# Reading a Binder's Interface on a DUF1801 Domain Protein

The target is a DUF1801 domain-containing protein from Caulobacter.

Target sequence: MVQSRAANVDDFMQEVAPERRPALDQLRTLCLRAFGPESECMAFGMPAYGPPKLPWIAFNSQKQHIAFYVGQTAMEAFSARLADIDHGKGCVRWRRPDKMDFDLIADMLEHVRLRTKQDPA

Starting binder, a 65-residue minibinder: PDFEFENEEEREEARERARKMLEALRKESDEVKKEFLRNQGFLKDLFEAYLGPEEYRKMIKELSQ

Computed backbone of the complex, before any changes:
């Protein structure tokens, strides 16, 4: 299932493959740290973070990879660091959870946070 | 592609959900519409990908009156 029908991120996390769950929990922790607990929702079958109904970022567990969506502007800002990482126009992808670069993820989240002018609570 | 679907049924459901969300956004306050239009992130990419560029541009034009 590529688009979850879970009503909240806690239920989404129970659906994901056990081998991906620790890495997705860490990704969730970084998103919550950047945007606060009130930012968290399910949007289009994905955990998403931002203003109510207007999330700025999301992530998902897809068939072959974990996808982290930050938008094209953020992707362009990090193009040099993304050169050797599988990515699309607006997302970063990891087939293997143990290869996820959480330092890069944290830096991308901080970049998005500063562009939106949203301060941590 | 940035976004994946299990099958064509899931893709069509997602496209209709995106259409309905943008239609609902038309009824929101100007402040909410401006925040969406200023957003350069995930949601913009999703709507462009799900609706295609022609329908997305048409619906965005209607938001920015």
């Amino acid at each position: 299932m590529v688009q979850s029908r879970a009503a909240n991120v806690d239920d989404f996390m129970q659906e994901v493959a056990p081998e991906r769950r620790p890495a997705l929990d860490q990704l969730r922790t970084l998103c919550l740290r950047a945007f606060g607990p009130e930012s968290e929702c399910m949007a289009f079958g994905m955990p998403a973070y931002g203003p109510p109904k207007l999330p700025w970022i999301a992530f998902n567990s897809q068939k072959q990879h974990i996808a982290f969506y930050v938008g094209q502007t953020a992707m362009e800002a990090f193009s040099a660091r993304l050169a050797d990482i599988d990515h699309g126009k607006g997302c970063v992808r990891w087939r293997r959870p143990d290869k996820m670069d959480f330092d890069l993820i944290a830096d991308m989240l901080e970049h998005v946070r500063l562009r939106t002018k949203q301060d941590p609570a | 592609p940035d976004f994946e679907f299990e099958n064509e049924e899931e893709r069509e459901e997602a496209r209709e959900r995106a259409r309905k969300m943008l239609e609902a956004l038309r009824k929101e306050s100007d402040e909410v519409k401006k925040e969406f239009l200023r957003n350069q992130g995930f949601l913009k990419d999703l709507f462009e990908a799900y609706l295609g560029p022609e329908e997305y541009r048409k619906m965005i034009k209607e938001l920015s009156q």

Every structure and every binding outcome here is computed from modelled complexes of target and binder; nothing has been measured.

## Helices 1 and 3 near F44, and the first loop

Say we engineer E10S (helix 1) and L46M (helix 3) into the binder. Gain, loss, or no real change in binding?

Result: Loss; predicted binding is worse, and the starting design stays the best design so far. Binder E10 rests against the target's Q3, but S10 makes no lasting contact, perhaps because serine is shorter. Binder M46 still touches target F44, as L46 did. The two mutations came together, so neither can be blamed alone.

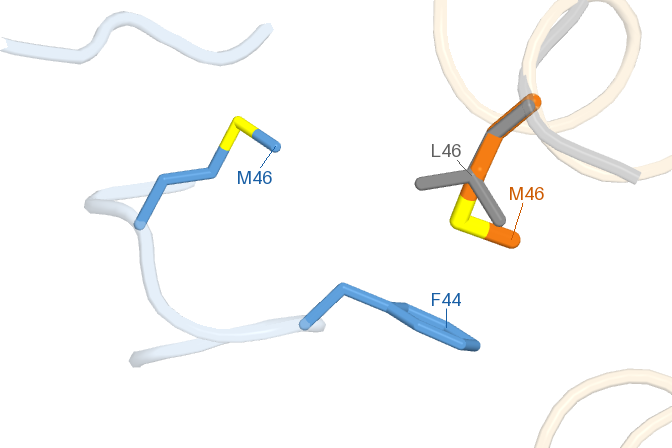
L46M on the binder, near the target's F44 and M46, with the old side chain in gray, the new one in orange and the target's residues in blue. Only one of the repeated predictions is pictured each time, with dashes for its possible hydrogen bonds; a bond that most other predictions lack is treated as absent in the text.

Can you tell me whether F3W (first loop) with E13P (helix 1) improves or worsens binding to the target?

Result: Worsens it, by a large predicted margin, so neither mutation is kept. W3 holds on to F3's target neighbours, M46 and Y69, and adds M1. Around it, though, binder E4 loses Q62, while F5 and E10 both lose Q3. Proline is a poor fit inside a helix, so P13 may disturb helix 1, but this variant can't separate that from the effect of W3.

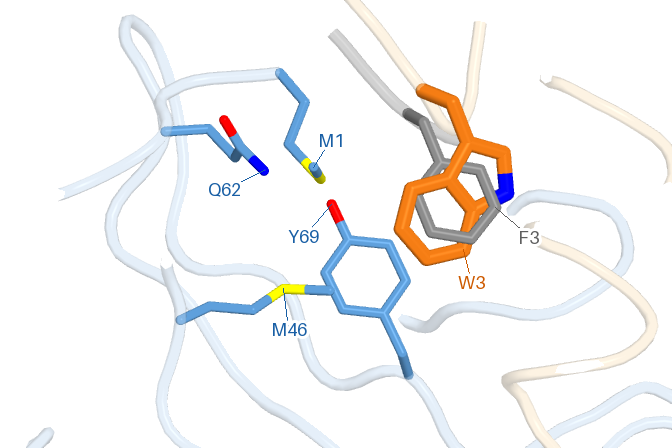
F3W, shown with the target's M1, M46, Q62 and Y69.

## Helix 1 and the loop before helix 3

Say whether M21Y (helix 1) and Q40D (the loop before helix 3) hurt or help the binder's binding to the target.

Result: They help. Predicted binding is better, and both mutations carry forward in the new best design so far. M21 touched only target F44; Y21 keeps that contact, adds K53, and its side chain hydrogen-bonds to K53's backbone. Q40 made only glancing contact, whereas D40 hydrogen-bonds to T73 and to the backbone of Q72 and T73, and forms a salt bridge with R115. A negative charge facing a positive one is a likely part of the gain, though the pair was tested together.

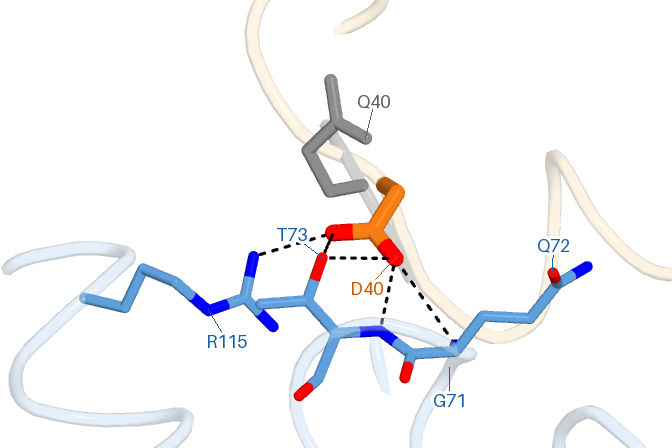
Q40D, shown with the target's G71, Q72, T73 and R115.

## The first loop and its neighbours

Do E4D and E6Y, both in the first loop, give this binder better affinity for the target than the best design so far has?

Result: No, poorer predicted affinity, and the best design is unchanged. E4 lies against target Q62, a contact the shorter D4 loses. E6 pairs with K63 in a salt bridge; Y6 instead touches Q3 and hydrogen-bonds to F44's backbone. Tyrosine carries no charge to offer K63, which may outweigh the new contacts.

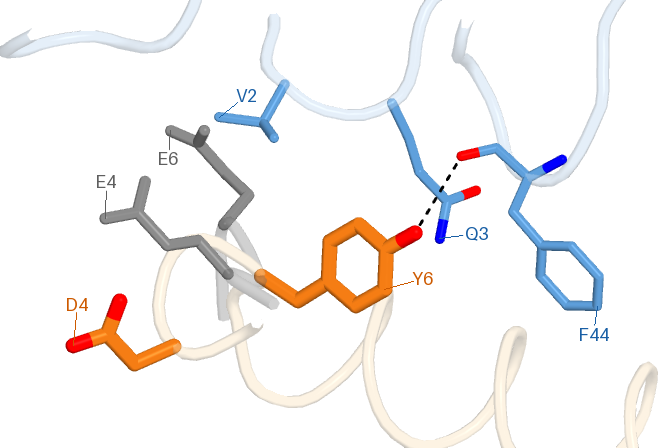
E6Y and E4D near the target's V2, Q3 and F44, with the old binder laid onto the new pose.

Do F3I (first loop) and N39Y (the loop before helix 3) favour binding or disfavour it?

Result: They disfavour it; the prediction is worse, and neither is adopted. F3 sits on target M46 and Y69, while I3 touches V2 instead. N39 contacts W56 and T116; Y39 shifts to L54 and P55, with a side-chain hydrogen bond to P55's backbone. Binder D2 also loses several contacts, including its hydrogen bond to K89's backbone. Losing an aromatic ring at position 3 may matter, but Y39 could equally be at fault.

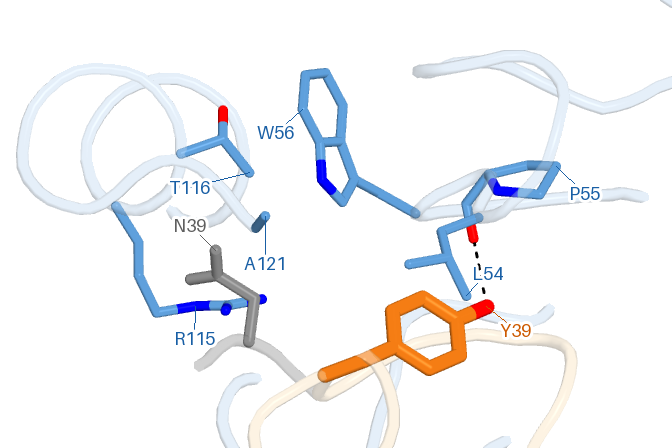
N39Y, shown with the target's L54, P55, W56, R115, T116 and A121.

Say we engineer D2W and E6Q into the first loop. Gain, loss, or no real change in binding?

Result: Loss, and a large one by prediction; the best design stands. D2's backbone hydrogen-bonds to target Y69, and its side chain hydrogen-bonds to the backbone of K89 and G90. W2 still lies against Y69, G88 and C91, but all those hydrogen bonds are gone. Q6, uncharged, loses the salt bridge to K63. The likely lesson is that bulk at position 2 doesn't replace an acid, though E6Q muddies it.

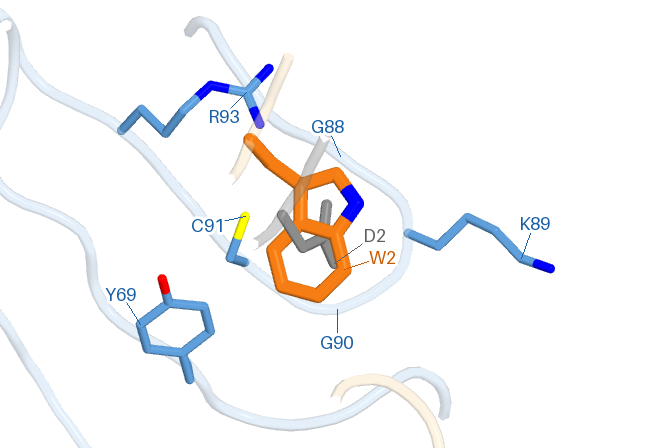
D2W, shown with the target's Y69, G88, K89, G90, C91 and R93.

Can you tell me whether E6Y (first loop) with R17Y (helix 1) improves or worsens binding to the target?

Result: Worsens it, with a much poorer prediction, so both are dropped. Y6 trades E6's salt bridge with K63 for contact with target M1 and V2. Y17 stays against F44, just as R17 did. The lost charge pairing at position 6 is a plausible cause, but a hidden cost from R17Y can't be excluded.

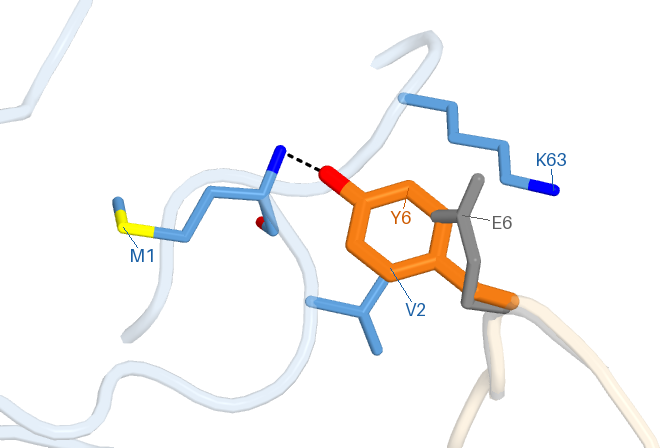
E6Y, shown with the target's M1, V2 and K63.

Say whether F5L (first loop) and V32W (helix 2) hurt or help the binder's binding to the target.

Result: Neither; predicted binding is about the same, and the best design so far is kept without them. L5 still touches target Q3, as F5 did. V32 meets L54, and the larger W32 also reaches P51 and P52. Elsewhere, binder E28 loses K53 and D45 loses its packing on Q72, so the gains and losses may roughly cancel.

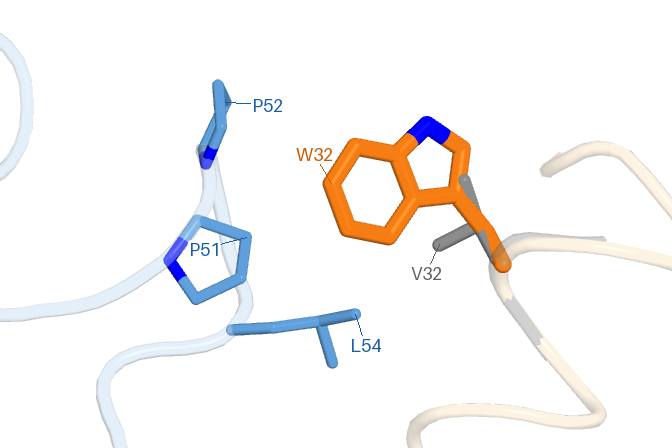
V32W, shown with the target's P51, P52 and L54.

Do D2F and E4K, both in the first loop, give this binder better affinity for the target than the best design so far has?

Result: No, far poorer predicted affinity, and nothing is carried forward. F2 touches target Y69 and G90 but has none of D2's hydrogen bonds. K4 gives up E4's contact with Q62 and only brushes V2. The salt bridge between binder E6 and target K63 disappears too. Swapping acids for a greasy side chain and a positive one probably suits this lysine-containing region badly.

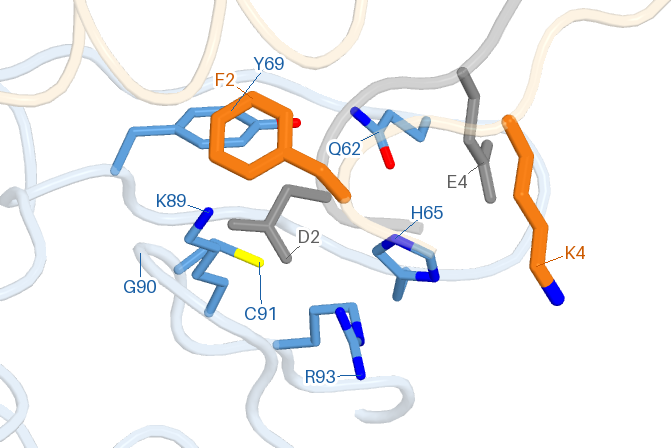
D2F and E4K, shown with the target's Q62, H65, Y69, K89, G90, C91 and R93.

Do E6P (first loop) and L25H (helix 1) favour binding or disfavour it?

Result: They disfavour it; binding is predicted to be worse, and the best design doesn't change. P6 makes no durable contact where E6 had its salt bridge with target K63. H25 stays at the margin near K53 and L54, much as L25 did near L54. Proline has no charge for K63, which is the simplest explanation, though not an isolated one.

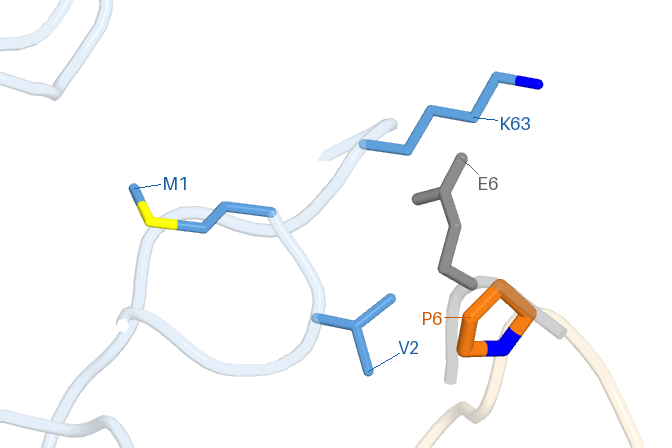
E6P, shown with the target's M1, V2 and K63.

## Helix 1, helix 2 and the patch around W56

Say we engineer A14M (helix 1) and N39H (the loop before helix 3) into the binder. Gain, loss, or no real change in binding?

Result: Gain. The prediction is better, and both mutations join M21Y and Q40D in the new best design so far. A14 barely reached the target; M14 sits against Q3 and F44. H39 keeps N39's contacts with W56 and T116. Methionine's longer, nonpolar side chain may account for some of the gain, but H39's share is unknown.

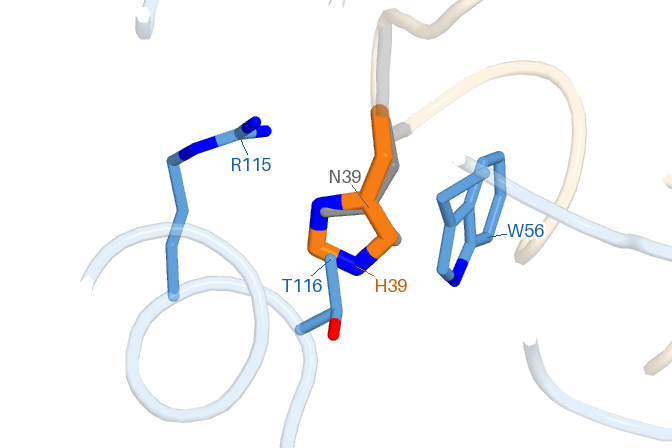
N39H, shown with the target's W56, R115 and T116.

Can you tell me whether D30R with E35A, both in helix 2, improves or worsens binding to the target?

Result: Worsens it, according to the prediction, so the best design remains. Position 30 has no lasting target contact before or after. E35 lies against target L54 and W56; A35 touches A121 instead. H39 loses T116, and D40 loses its hydrogen bond to Q72's backbone. Alanine's small side chain may leave L54 and W56 less well covered.

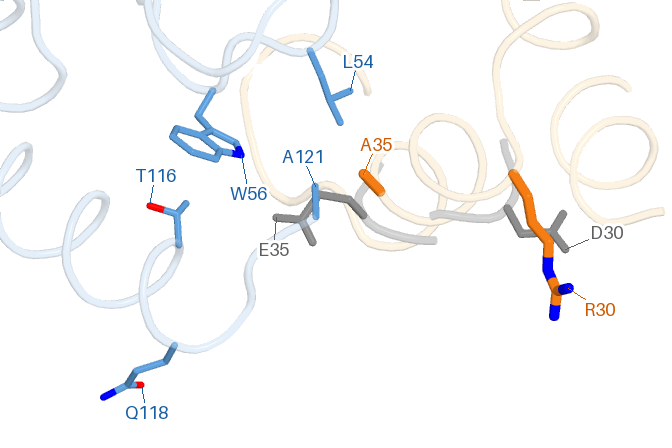
E35A and D30R, shown with the target's L54, W56, T116, Q118 and A121.

## Helix 2 and the start of helix 3

Say whether E35A (helix 2) and D45N (helix 3) hurt or help the binder's binding to the target.

Result: They hurt, and the predicted drop is large; both are rejected. A35 only grazes target L54 and no longer covers W56. D45's side chain hydrogen-bonds to Q72, while N45 hovers near G71, Q72, K89 and G90 without that bond. Asparagine is similar in size but uncharged, so the lost charge may matter here.

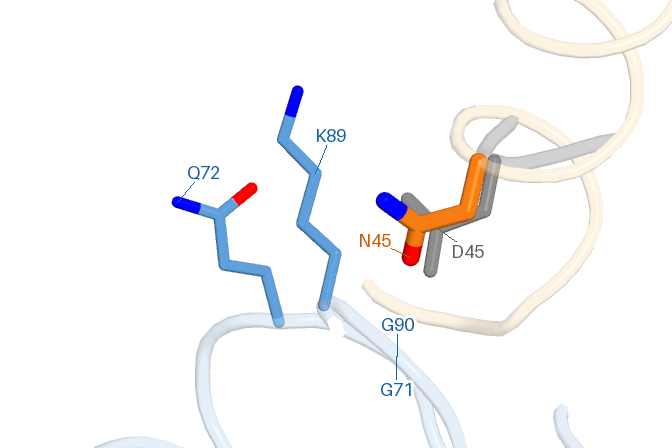
D45N, shown with the target's G71, Q72, K89 and G90.

Do F36Y (helix 2) and D45P (helix 3) give this binder better affinity for the target than the best design so far has?

Result: No, much poorer affinity is predicted, and the best design holds. Y36 has a weaker hold on target L54 than F36 does. P45 loses the hydrogen bond to Q72 altogether, and binder D2 drops its side-chain bond to K89's backbone. Proline can't supply the acid's hydrogen bond, a likely contributor, although F36Y clouds the comparison.

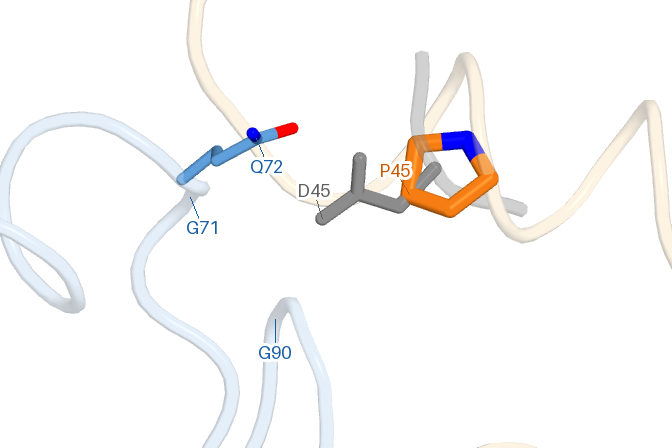
D45P, shown with the target's G71, Q72 and G90.

Do V32E and E35A, both in helix 2, favour binding or disfavour it?

Result: They disfavour it strongly in the prediction, and neither is retained. V32 rests on target L54; E32 comes only loosely near K53. A35 swaps L54 and W56 for A121. Binder E28 also loses its salt bridge with K53. A charged side chain is a poor match for greasy L54, which may add to the cost of trimming E35.

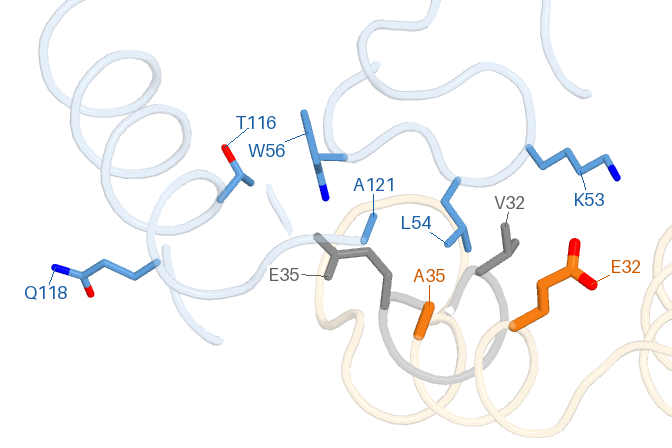
E35A and V32E, shown with the target's K53, L54, W56, T116, Q118 and A121.

## The loops at positions 3, 4 and 40

Say we engineer E4G (first loop) and D40Q (the loop before helix 3) into the binder. Gain, loss, or no real change in binding?

Result: Loss, predicted to be large, so E4 and D40 stay. G4 has no side chain to lie against target Q62, though its backbone now bonds with M1's. Q40 keeps only faint contact with G71, Q72, T73 and R115, losing D40's hydrogen bonds and salt bridge. Removing the negative charge opposite R115 probably contributes.

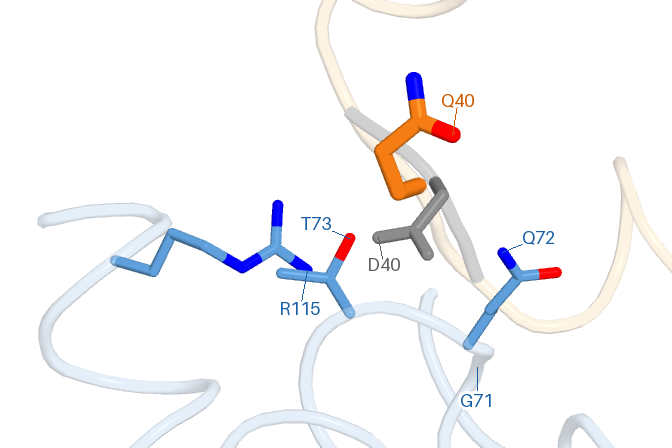
D40Q, shown with the target's G71, Q72, T73 and R115.

Can you tell me whether F3W (first loop) with R17I (helix 1) improves or worsens binding to the target?

Result: Worsens it, again by a wide predicted margin, and the best design so far is untouched. W3 keeps F3's contact with target Y69 and adds M46, while I17 stays on F44 as R17 did. D40 does lose its hydrogen bond to Q72's backbone, but these contacts don't really explain so large a drop.

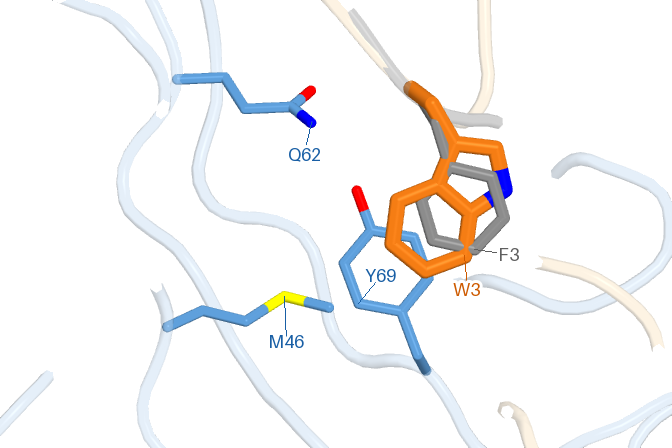
F3W, shown with the target's M46, Q62 and Y69.

The overall best design is therefore the start plus M21Y, Q40D, A14M and N39H, and it is predicted to bind better than the start.

Best design sequence: PDFEFENEEEREEMRERARKYLEALRKESDEVKKEFLRHDGFLKDLFEAYLGPEEYRKMIKELSQ

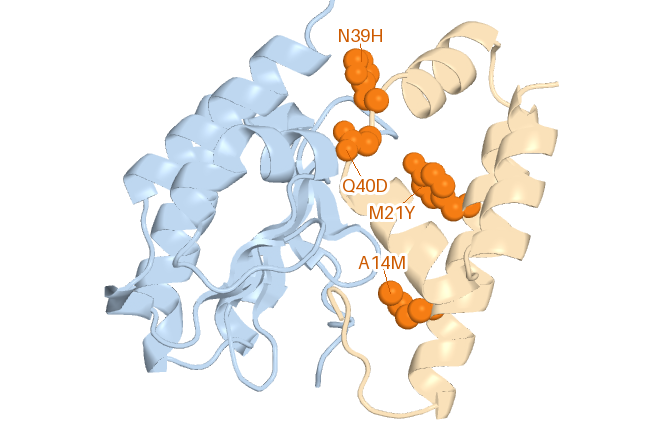
The whole complex, with the target in pale blue, the binder in pale orange and the side chains that differ from the start as orange spheres.

## What this target wants from a binder

The predictions favor acids at several binder positions: D2 at the backbone of K89 and G90, E6 at K63, D40 at R115 and its neighbours, and D45 at Q72. Every replacement tried at these sites in the improved designs lost ground, including neutral, aromatic and proline ones. Each came with a partner mutation, so the pattern is suggestive rather than proven.

Around F44, the predictions favor Y21, which also reaches K53, and M14, which also touches Q3. Near L54 and W56, keep E35 at full length and avoid a charge at position 32; a larger aromatic there appeared tolerable alongside F5L. H39 suits the W56 and T116 patch, while Y39 appeared only in a losing pair.

Phenylalanine remains the safest choice at position 3, since tryptophan and isoleucine both sat in losing variants. F42, which was never varied, fills a broad pocket including M46, I57, A58 and Y69, so a large aromatic looks sensible there. Above all, new contacts alone are a poor guide: several losing variants gained some while giving up a charge pairing or hydrogen bond.